# A minibinder against a Myxococcales carboxymuconolactone decarboxylase-like protein

The target was a carboxymuconolactone decarboxylase-like domain-containing protein from Myxococcales, possibly a single domain of it. Its mostly helical site combined charged residues, including Glu51, Glu52, Arg58, Arg62 and Arg65, with nonpolar surface around Leu27 and Trp173.

Target sequence: MSRISIPTADTAPAATRPVLQTLQRKLGRVPNLYATIGHSPGALQSMLAWEEALSRSRTISRREREQLNLHVSELNGCGYCISAHSAIGKSLGLSEQDIEAARVGAGANARENAILALARRVVRTGGHGAGGELVRAREAGLSEAEVVDVIAAVSLRSFTNAVAVIAQTELDWPKAPALPEA

Starting binder, 66 residues: SPDEEFAEEFMRKLNELLANPKEKNPKLLKEIEEMFPELIKIFEDDEIMDVLFAFSLTQIEEYKAN

The binder initially engaged mainly through its third helix and the preceding loop. All structures and binding effects here, however plausible, were computed rather than measured.

## Trial 1

Isoleucine 40 was changed to methionine, aspartate 50 to isoleucine, phenylalanine 53 to aspartate and phenylalanine 55 to threonine. Target Arg62 had bonded to the binder's Ile40 backbone and Asp50 carboxylate. Binder Phe53 was peripheral, while Phe55 lay against target Arg29, Pro31 and Trp173.

The variant scored far below the starting sequence. Binder Ile50 could not form the salt bridge, and Thr55 reached only target Arg29, so both charge pairing and nonpolar burial probably suffered.

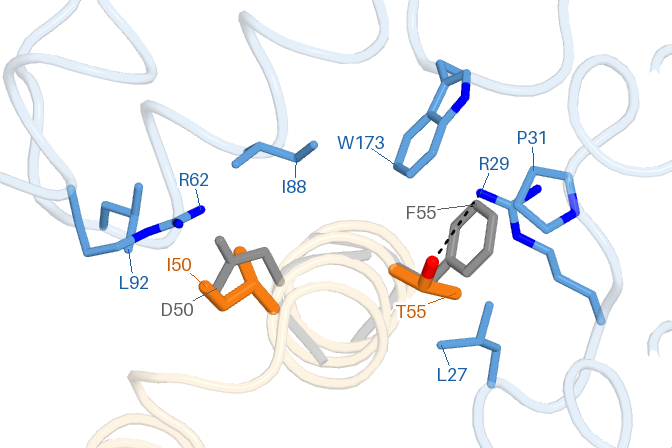
Phenylalanine 55 to threonine and aspartate 50 to isoleucine near target Trp173 and Arg62, with old side chains gray, new ones orange and target residues blue. In every panel, a dashed line is a polar contact in that particular model; the text counts only contacts that most of the models share.

## Trial 2

Glutamate 47 was changed to tyrosine. The glutamate had paired with target Arg65 but sat close to the target's acidic Glu51 and Glu66.

The result was a large predicted gain, and this became the parent sequence. The ring rested against target Glu51 and Arg65, and the latter now paired with binder Asp50. Tyrosine likely relieved charge repulsion while supplying a broad packing surface.

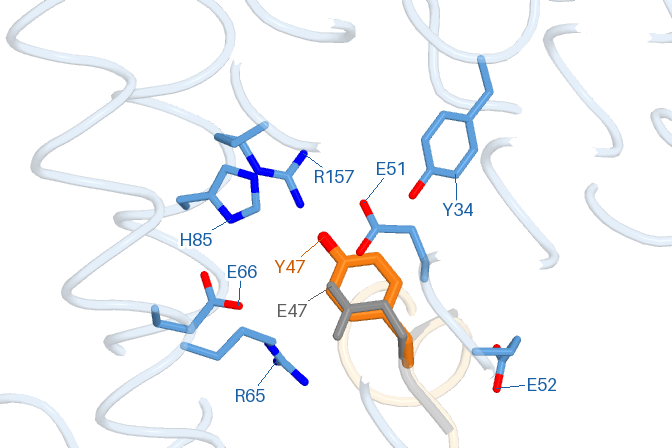
Glutamate 47 to tyrosine among target Glu51, Arg65 and Glu66.

## Trial 3

This trial changed tyrosine 47 to methionine and aspartate 50 to tryptophan. The tyrosine had contacted target Glu51 and Arg65, and the aspartate had bridged target Arg62 and Arg65.

Together they were predicted to destabilize the complex greatly. Methionine made only glancing contact. Tryptophan covered target Arg62, Ser91 and Leu92 and hydrogen-bonded to the serine, apparently too little to replace the lost packing and salt bridges.

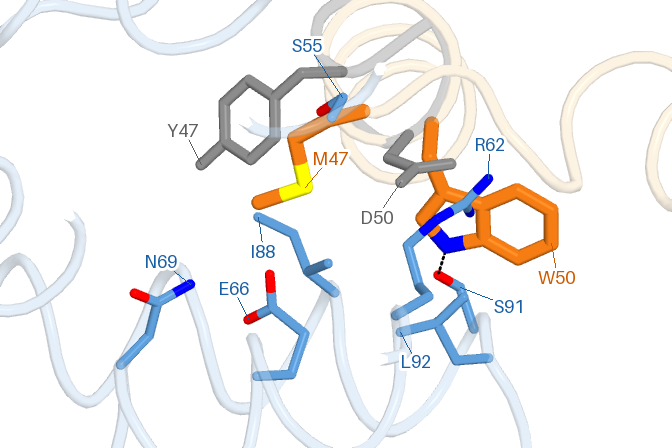
Tyrosine 47 to methionine and aspartate 50 to tryptophan near target Arg62, Glu66 and Ser91.

## Trial 4

Aspartate 46, which grazed target Ser55, was changed to serine, and alanine 54, which sat against target Ala87, Ile88 and Trp173, to glycine.

The pair was predicted to be beneficial and was carried forward. Binder Ser46 hydrogen-bonded to target Glu52, Gly54 made little contact, and binder Tyr47 gained packing with target His85 and a hydrogen bond to target Arg157. Less negative charge in the loop, or a resettled helix, could explain the gain.

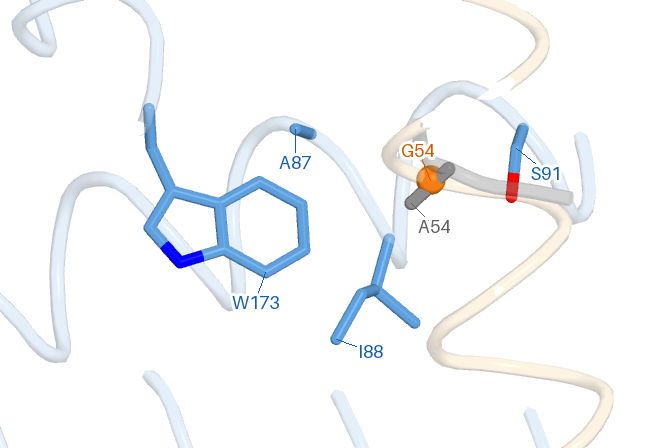
Alanine 54 to glycine facing target Ala87, Ile88 and Trp173.

## Trial 5

Glutamate 44, tyrosine 47 and aspartate 50 were each changed to glutamine, and serine 46 to valine. Their polar partners on the target had included Arg58, Arg157, Arg62 and Glu52, respectively.

A large predicted loss followed, with no reliable binding geometry. Removing so much of the polar network at once was the likely cause.

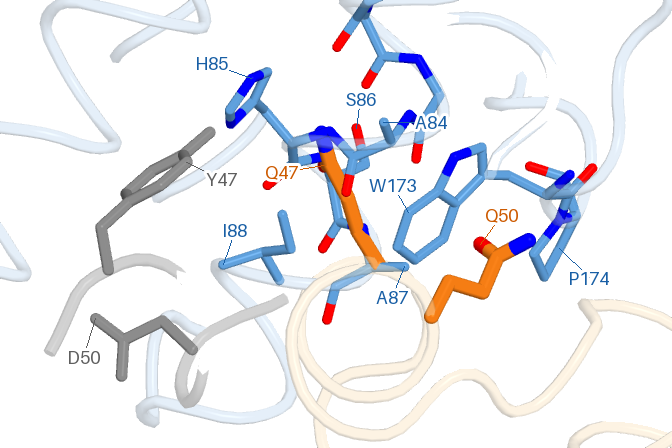
Tyrosine 47 and aspartate 50 to glutamine, overlaid on the parent's pose, with target His85, Ile88 and Trp173.

## Trial 6

Isoleucine 40 was changed to lysine and aspartate 50 to tyrosine. Both had engaged target Arg62, through backbone and side chain respectively.

The variant scored far below the parent sequence and could not be placed with confidence. Adding a cation while removing an acid plausibly suited this arginine-rich patch poorly.

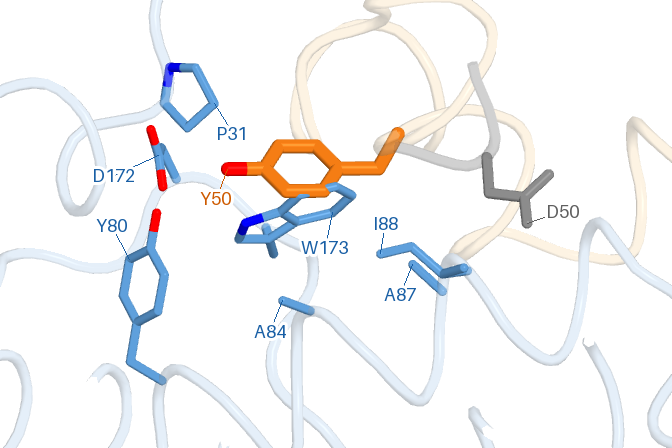
Aspartate 50 to tyrosine, overlaid on the parent's pose, with target Ala87, Ile88 and Trp173.

## Trial 7

The changes were phenylalanine 36 to tryptophan, tyrosine 47 to lysine, isoleucine 48 to valine and glycine 54 to glutamine. The tyrosine had lain against target Glu51, Arg65 and His85, and the isoleucine against target Leu23, Leu27 and Glu52. The others had made only light contact.

The set was predicted to be strongly deleterious, and the pose was uncertain. Lysine may have been repelled by the target's arginines, and glutamine may have crowded the helix face.

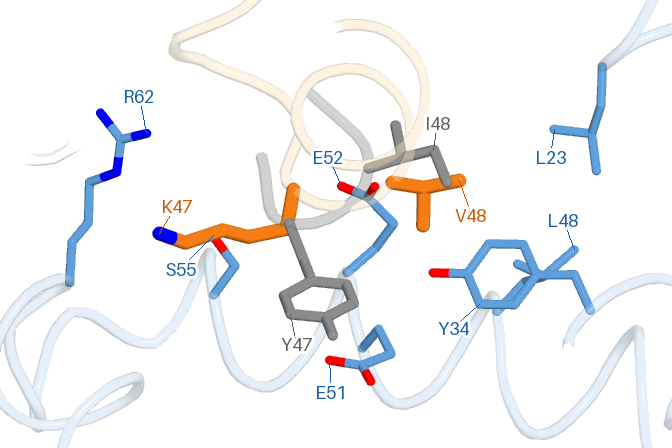
Tyrosine 47 to lysine and isoleucine 48 to valine near target Leu23, Glu51 and Glu52.

## Trial 8

Isoleucine 40 was changed to alanine, glutamate 44 and aspartate 50 to leucine, and glutamate 61 to phenylalanine. The isoleucine backbone had bonded to target Arg62, and the acids had paired with target Arg58, Arg62, Arg65 and Lys90.

The predicted loss was large, and no dependable pose emerged. Nonpolar replacements presumably left those basic residues without countercharges.

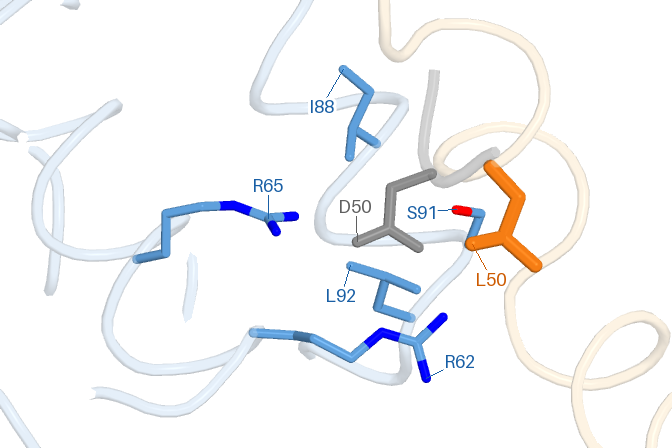
Aspartate 50 to leucine, overlaid on the parent's pose, with target Arg62 and Arg65.

## Trial 9

This trial changed serine 46 to aspartate, tyrosine 47 to glutamate, aspartate 50 to histidine and phenylalanine 55 to methionine. Their target contacts had included Glu52, Glu51, Arg62 and Trp173, respectively.

It scored far below the parent sequence, with its placement unresolved. Returning acids to binder positions 46 and 47 probably restored repulsion, compounded by losing the carboxylate at 50.

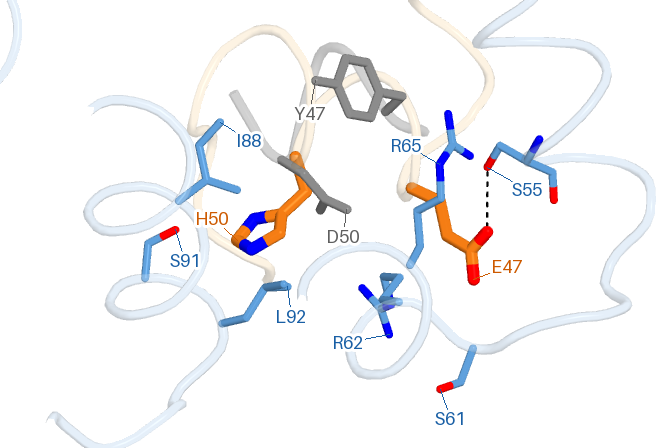
Tyrosine 47 to glutamate and aspartate 50 to histidine near target Arg62 and Arg65.

## Trial 10

Serine 46 was changed to alanine, isoleucine 48 to leucine, leucine 52 to tyrosine and phenylalanine 53 to glutamine. The serine had bonded to target Glu52, both aliphatic residues had touched target Leu27, and the phenylalanine had skimmed the site.

These changes were predicted to destabilize the complex severely. No trustworthy pose showed why, though a lost hydrogen bond and disturbed nonpolar packing were candidates.

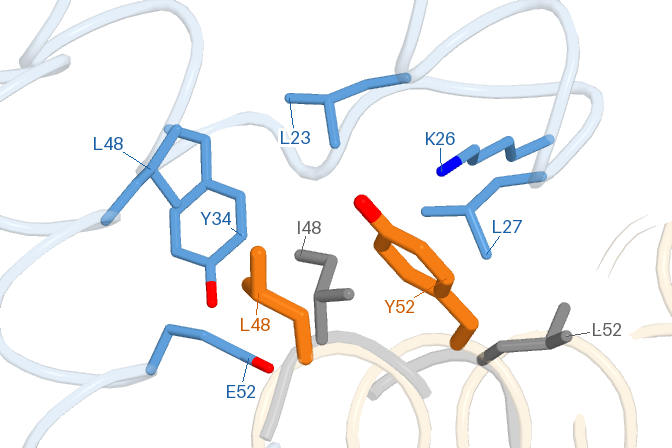
Isoleucine 48 to leucine and leucine 52 to tyrosine near target Leu23 and Leu27.

## Trial 11

Phenylalanine 36, which brushed target Ser91, was changed to arginine, and phenylalanine 55, which covered target Arg29, Pro31 and Trp173, to valine.

The pair was predicted to be neutral and was not kept. The arginine bonded to the backbone of target Ser91, while valine retained target Arg29 and Trp173. Gains and losses may have balanced.

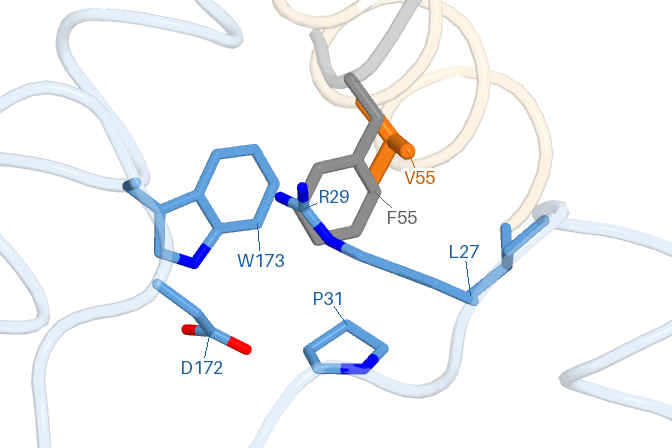
Phenylalanine 55 to valine beside target Arg29, Pro31 and Trp173.

## Trial 12

Serine 46, the partner of target Glu52, was changed to lysine, and phenylalanine 55, on the target's Trp173 patch, to methionine.

The variant scored below the parent sequence. Methionine kept the ring's contacts and added target Leu27, whereas lysine lost the hydrogen bond and approached target Arg56. That repulsion made lysine the likelier cause.

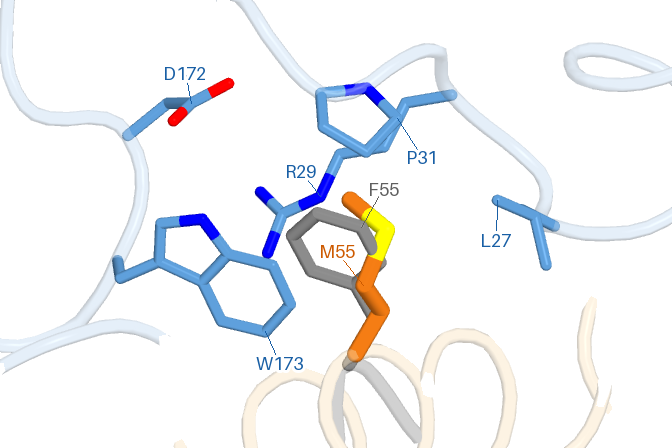
Phenylalanine 55 to methionine beside target Leu27, Arg29 and Trp173.

## Trial 13

The changes were phenylalanine 36 to methionine, proline 37 to alanine, phenylalanine 55 to isoleucine and leucine 57 to tyrosine. The first two had little or no target contact. Binder Phe55 had covered target Arg29, Pro31 and Trp173, and Leu57 had met target Lys90 and Ser91.

Predicted to stabilize the complex, the set became the parent sequence. Binder Ile55 exchanged target Pro31 for Leu27, Tyr57 kept the leucine's partners, and Met36 and Ala37 made no lasting contact. Binder Met11 also reached target Lys26 and Leu27, while binder Glu61 lost its salt bridge. Better packing was plausible, but no single change could be credited.

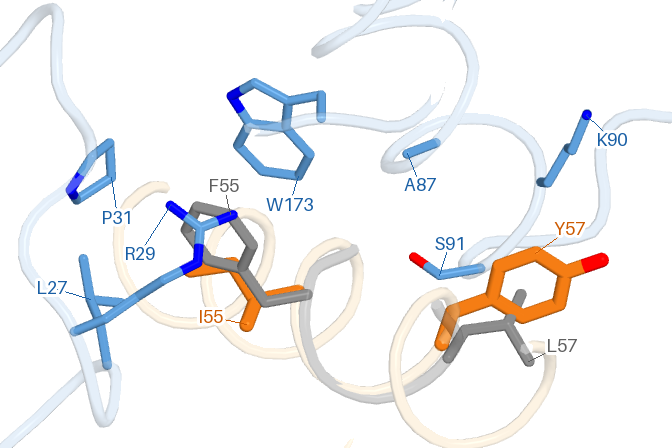
Phenylalanine 55 to isoleucine and leucine 57 to tyrosine near target Leu27, Lys90 and Trp173.

## Trial 14

Methionine 11 and glutamate 16 were changed to lysine, asparagine 25 to aspartate and glutamate 61 to glutamine. Only the methionine had steadily touched the target, at Lys26 and Leu27.

The variant scored level with the parent sequence, which was retained. Binder Lys11 hydrogen-bonded to the backbone of target Arg25 and Lys26, perhaps offsetting the lost packing.

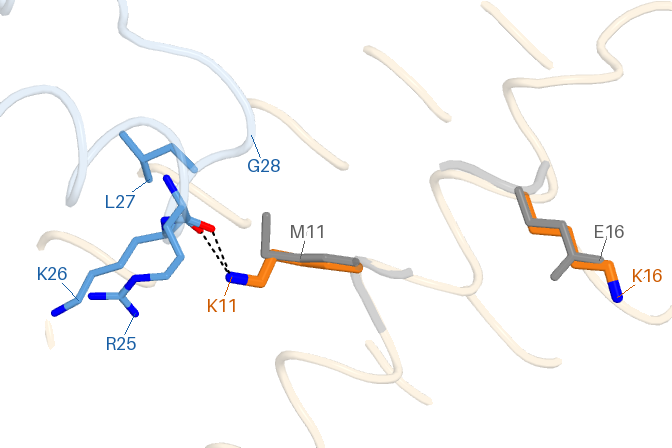
Methionine 11 and glutamate 16 to lysine, with target Arg25, Lys26 and Leu27.

## Trial 15

This trial changed glutamate 44 to valine, aspartate 45 to leucine, serine 46 to threonine and isoleucine 48 to valine. Both acids had paired with target Arg58, the serine had bonded to target Glu52, and the isoleucine had touched target Leu27.

The outcome was a large predicted loss. Binder Val48 preserved its contacts, but the loop's salt bridges and the serine's hydrogen bond disappeared, suggesting that the loop was responsible.

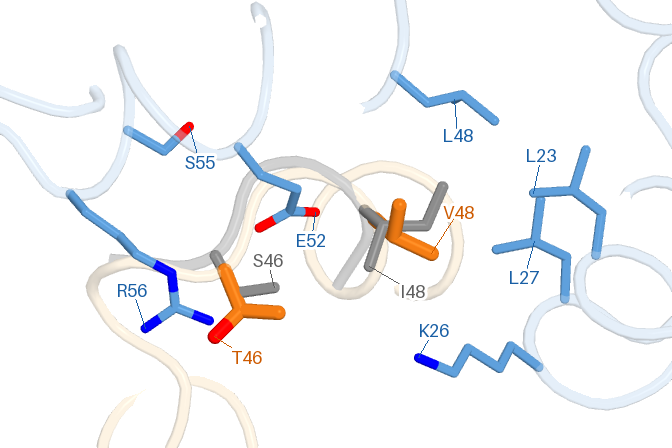
Isoleucine 48 to valine and serine 46 to threonine near target Leu27 and Glu52.

## Trial 16

Aspartate 45 was changed to tyrosine, isoleucine 55 to leucine, serine 56 to alanine and threonine 58 to valine. On the target, the aspartate had paired with Arg58, the isoleucine had touched Leu27, Arg29 and Trp173, and the threonine had met Pro174. The serine had no steady partner.

The set was predicted to be neutral and was not adopted. Binder Leu55 and Val58 preserved their positions' packing. Binder Tyr45 lay against target Arg58, which, with new hydrogen bonds elsewhere, may have compensated for the lost salt bridges.

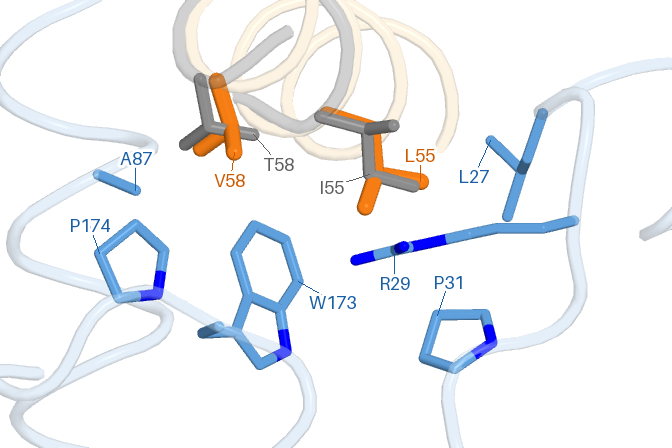
Isoleucine 55 to leucine and threonine 58 to valine near target Trp173 and Pro174.

## Trial 17

Aspartate 50, paired with target Arg62, was changed to histidine, and leucine 52, against target Leu27, to phenylalanine.

The pair was predicted to be deleterious. Phenylalanine kept the leucine's contact, but histidine touched the arginine without a salt bridge, a likely cost. Binder Met11 also lost its packing, and Ile40 its backbone hydrogen bond.

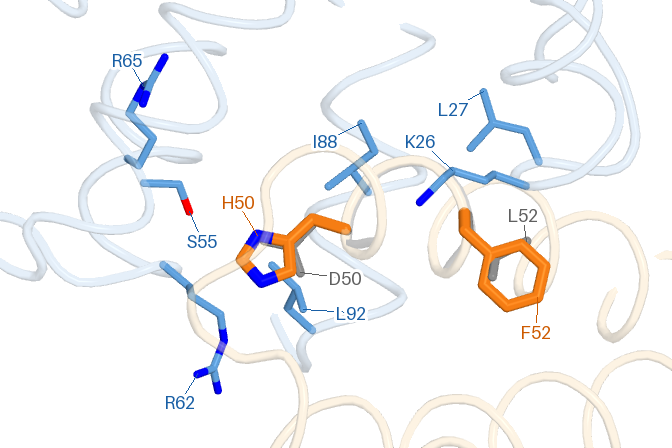
Aspartate 50 to histidine and leucine 52 to phenylalanine near target Arg62 and Leu27.

## Final design and target preferences

The best design came from trial 13, included the changes from trials 2 and 4, and scored far above the start, with a confidently predicted interface.

Final sequence: SPDEEFAEEFMRKLNELLANPKEKNPKLLKEIEEMMAELIKIFEDSYIMDVLFGISYTQIEEYKAN

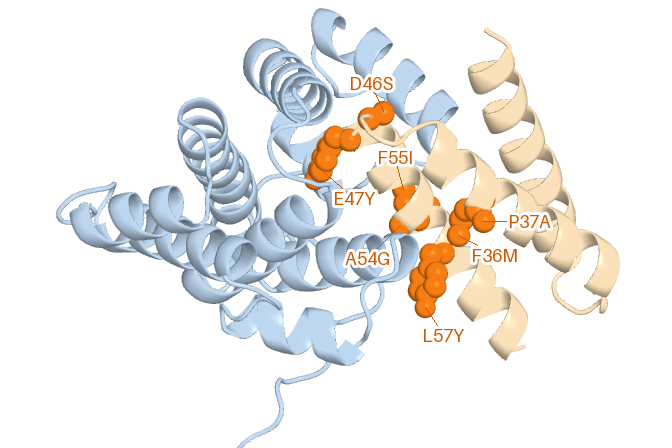
The final complex, with the target pale blue, the binder pale orange and side chains differing from the start as orange spheres.

The predictions favored tyrosine at binder position 47, against target Glu51 and Arg65, the only change tested alone. They also favored aspartate at 50, facing target Arg62: every variant replacing it scored lower, although each carried other changes.

In the binder's loop, they favored a small hydrogen-bonding residue at 46 for target Glu52, and acids at 44 and 45 for target Arg58, though tyrosine at 45 appeared tolerable. Along the binder's third helix, aliphatic residues at 48, 51, 52 and 55 covered target Leu27, with 55 also reaching target Trp173 and apparently needing no ring. Glycine at 54 and tyrosine at 57 belonged to favorable combinations. The predictions argued against charge at binder positions 46 and 47, aliphatic replacement of both loop acids, and trading the carboxylate at 50 for bulk.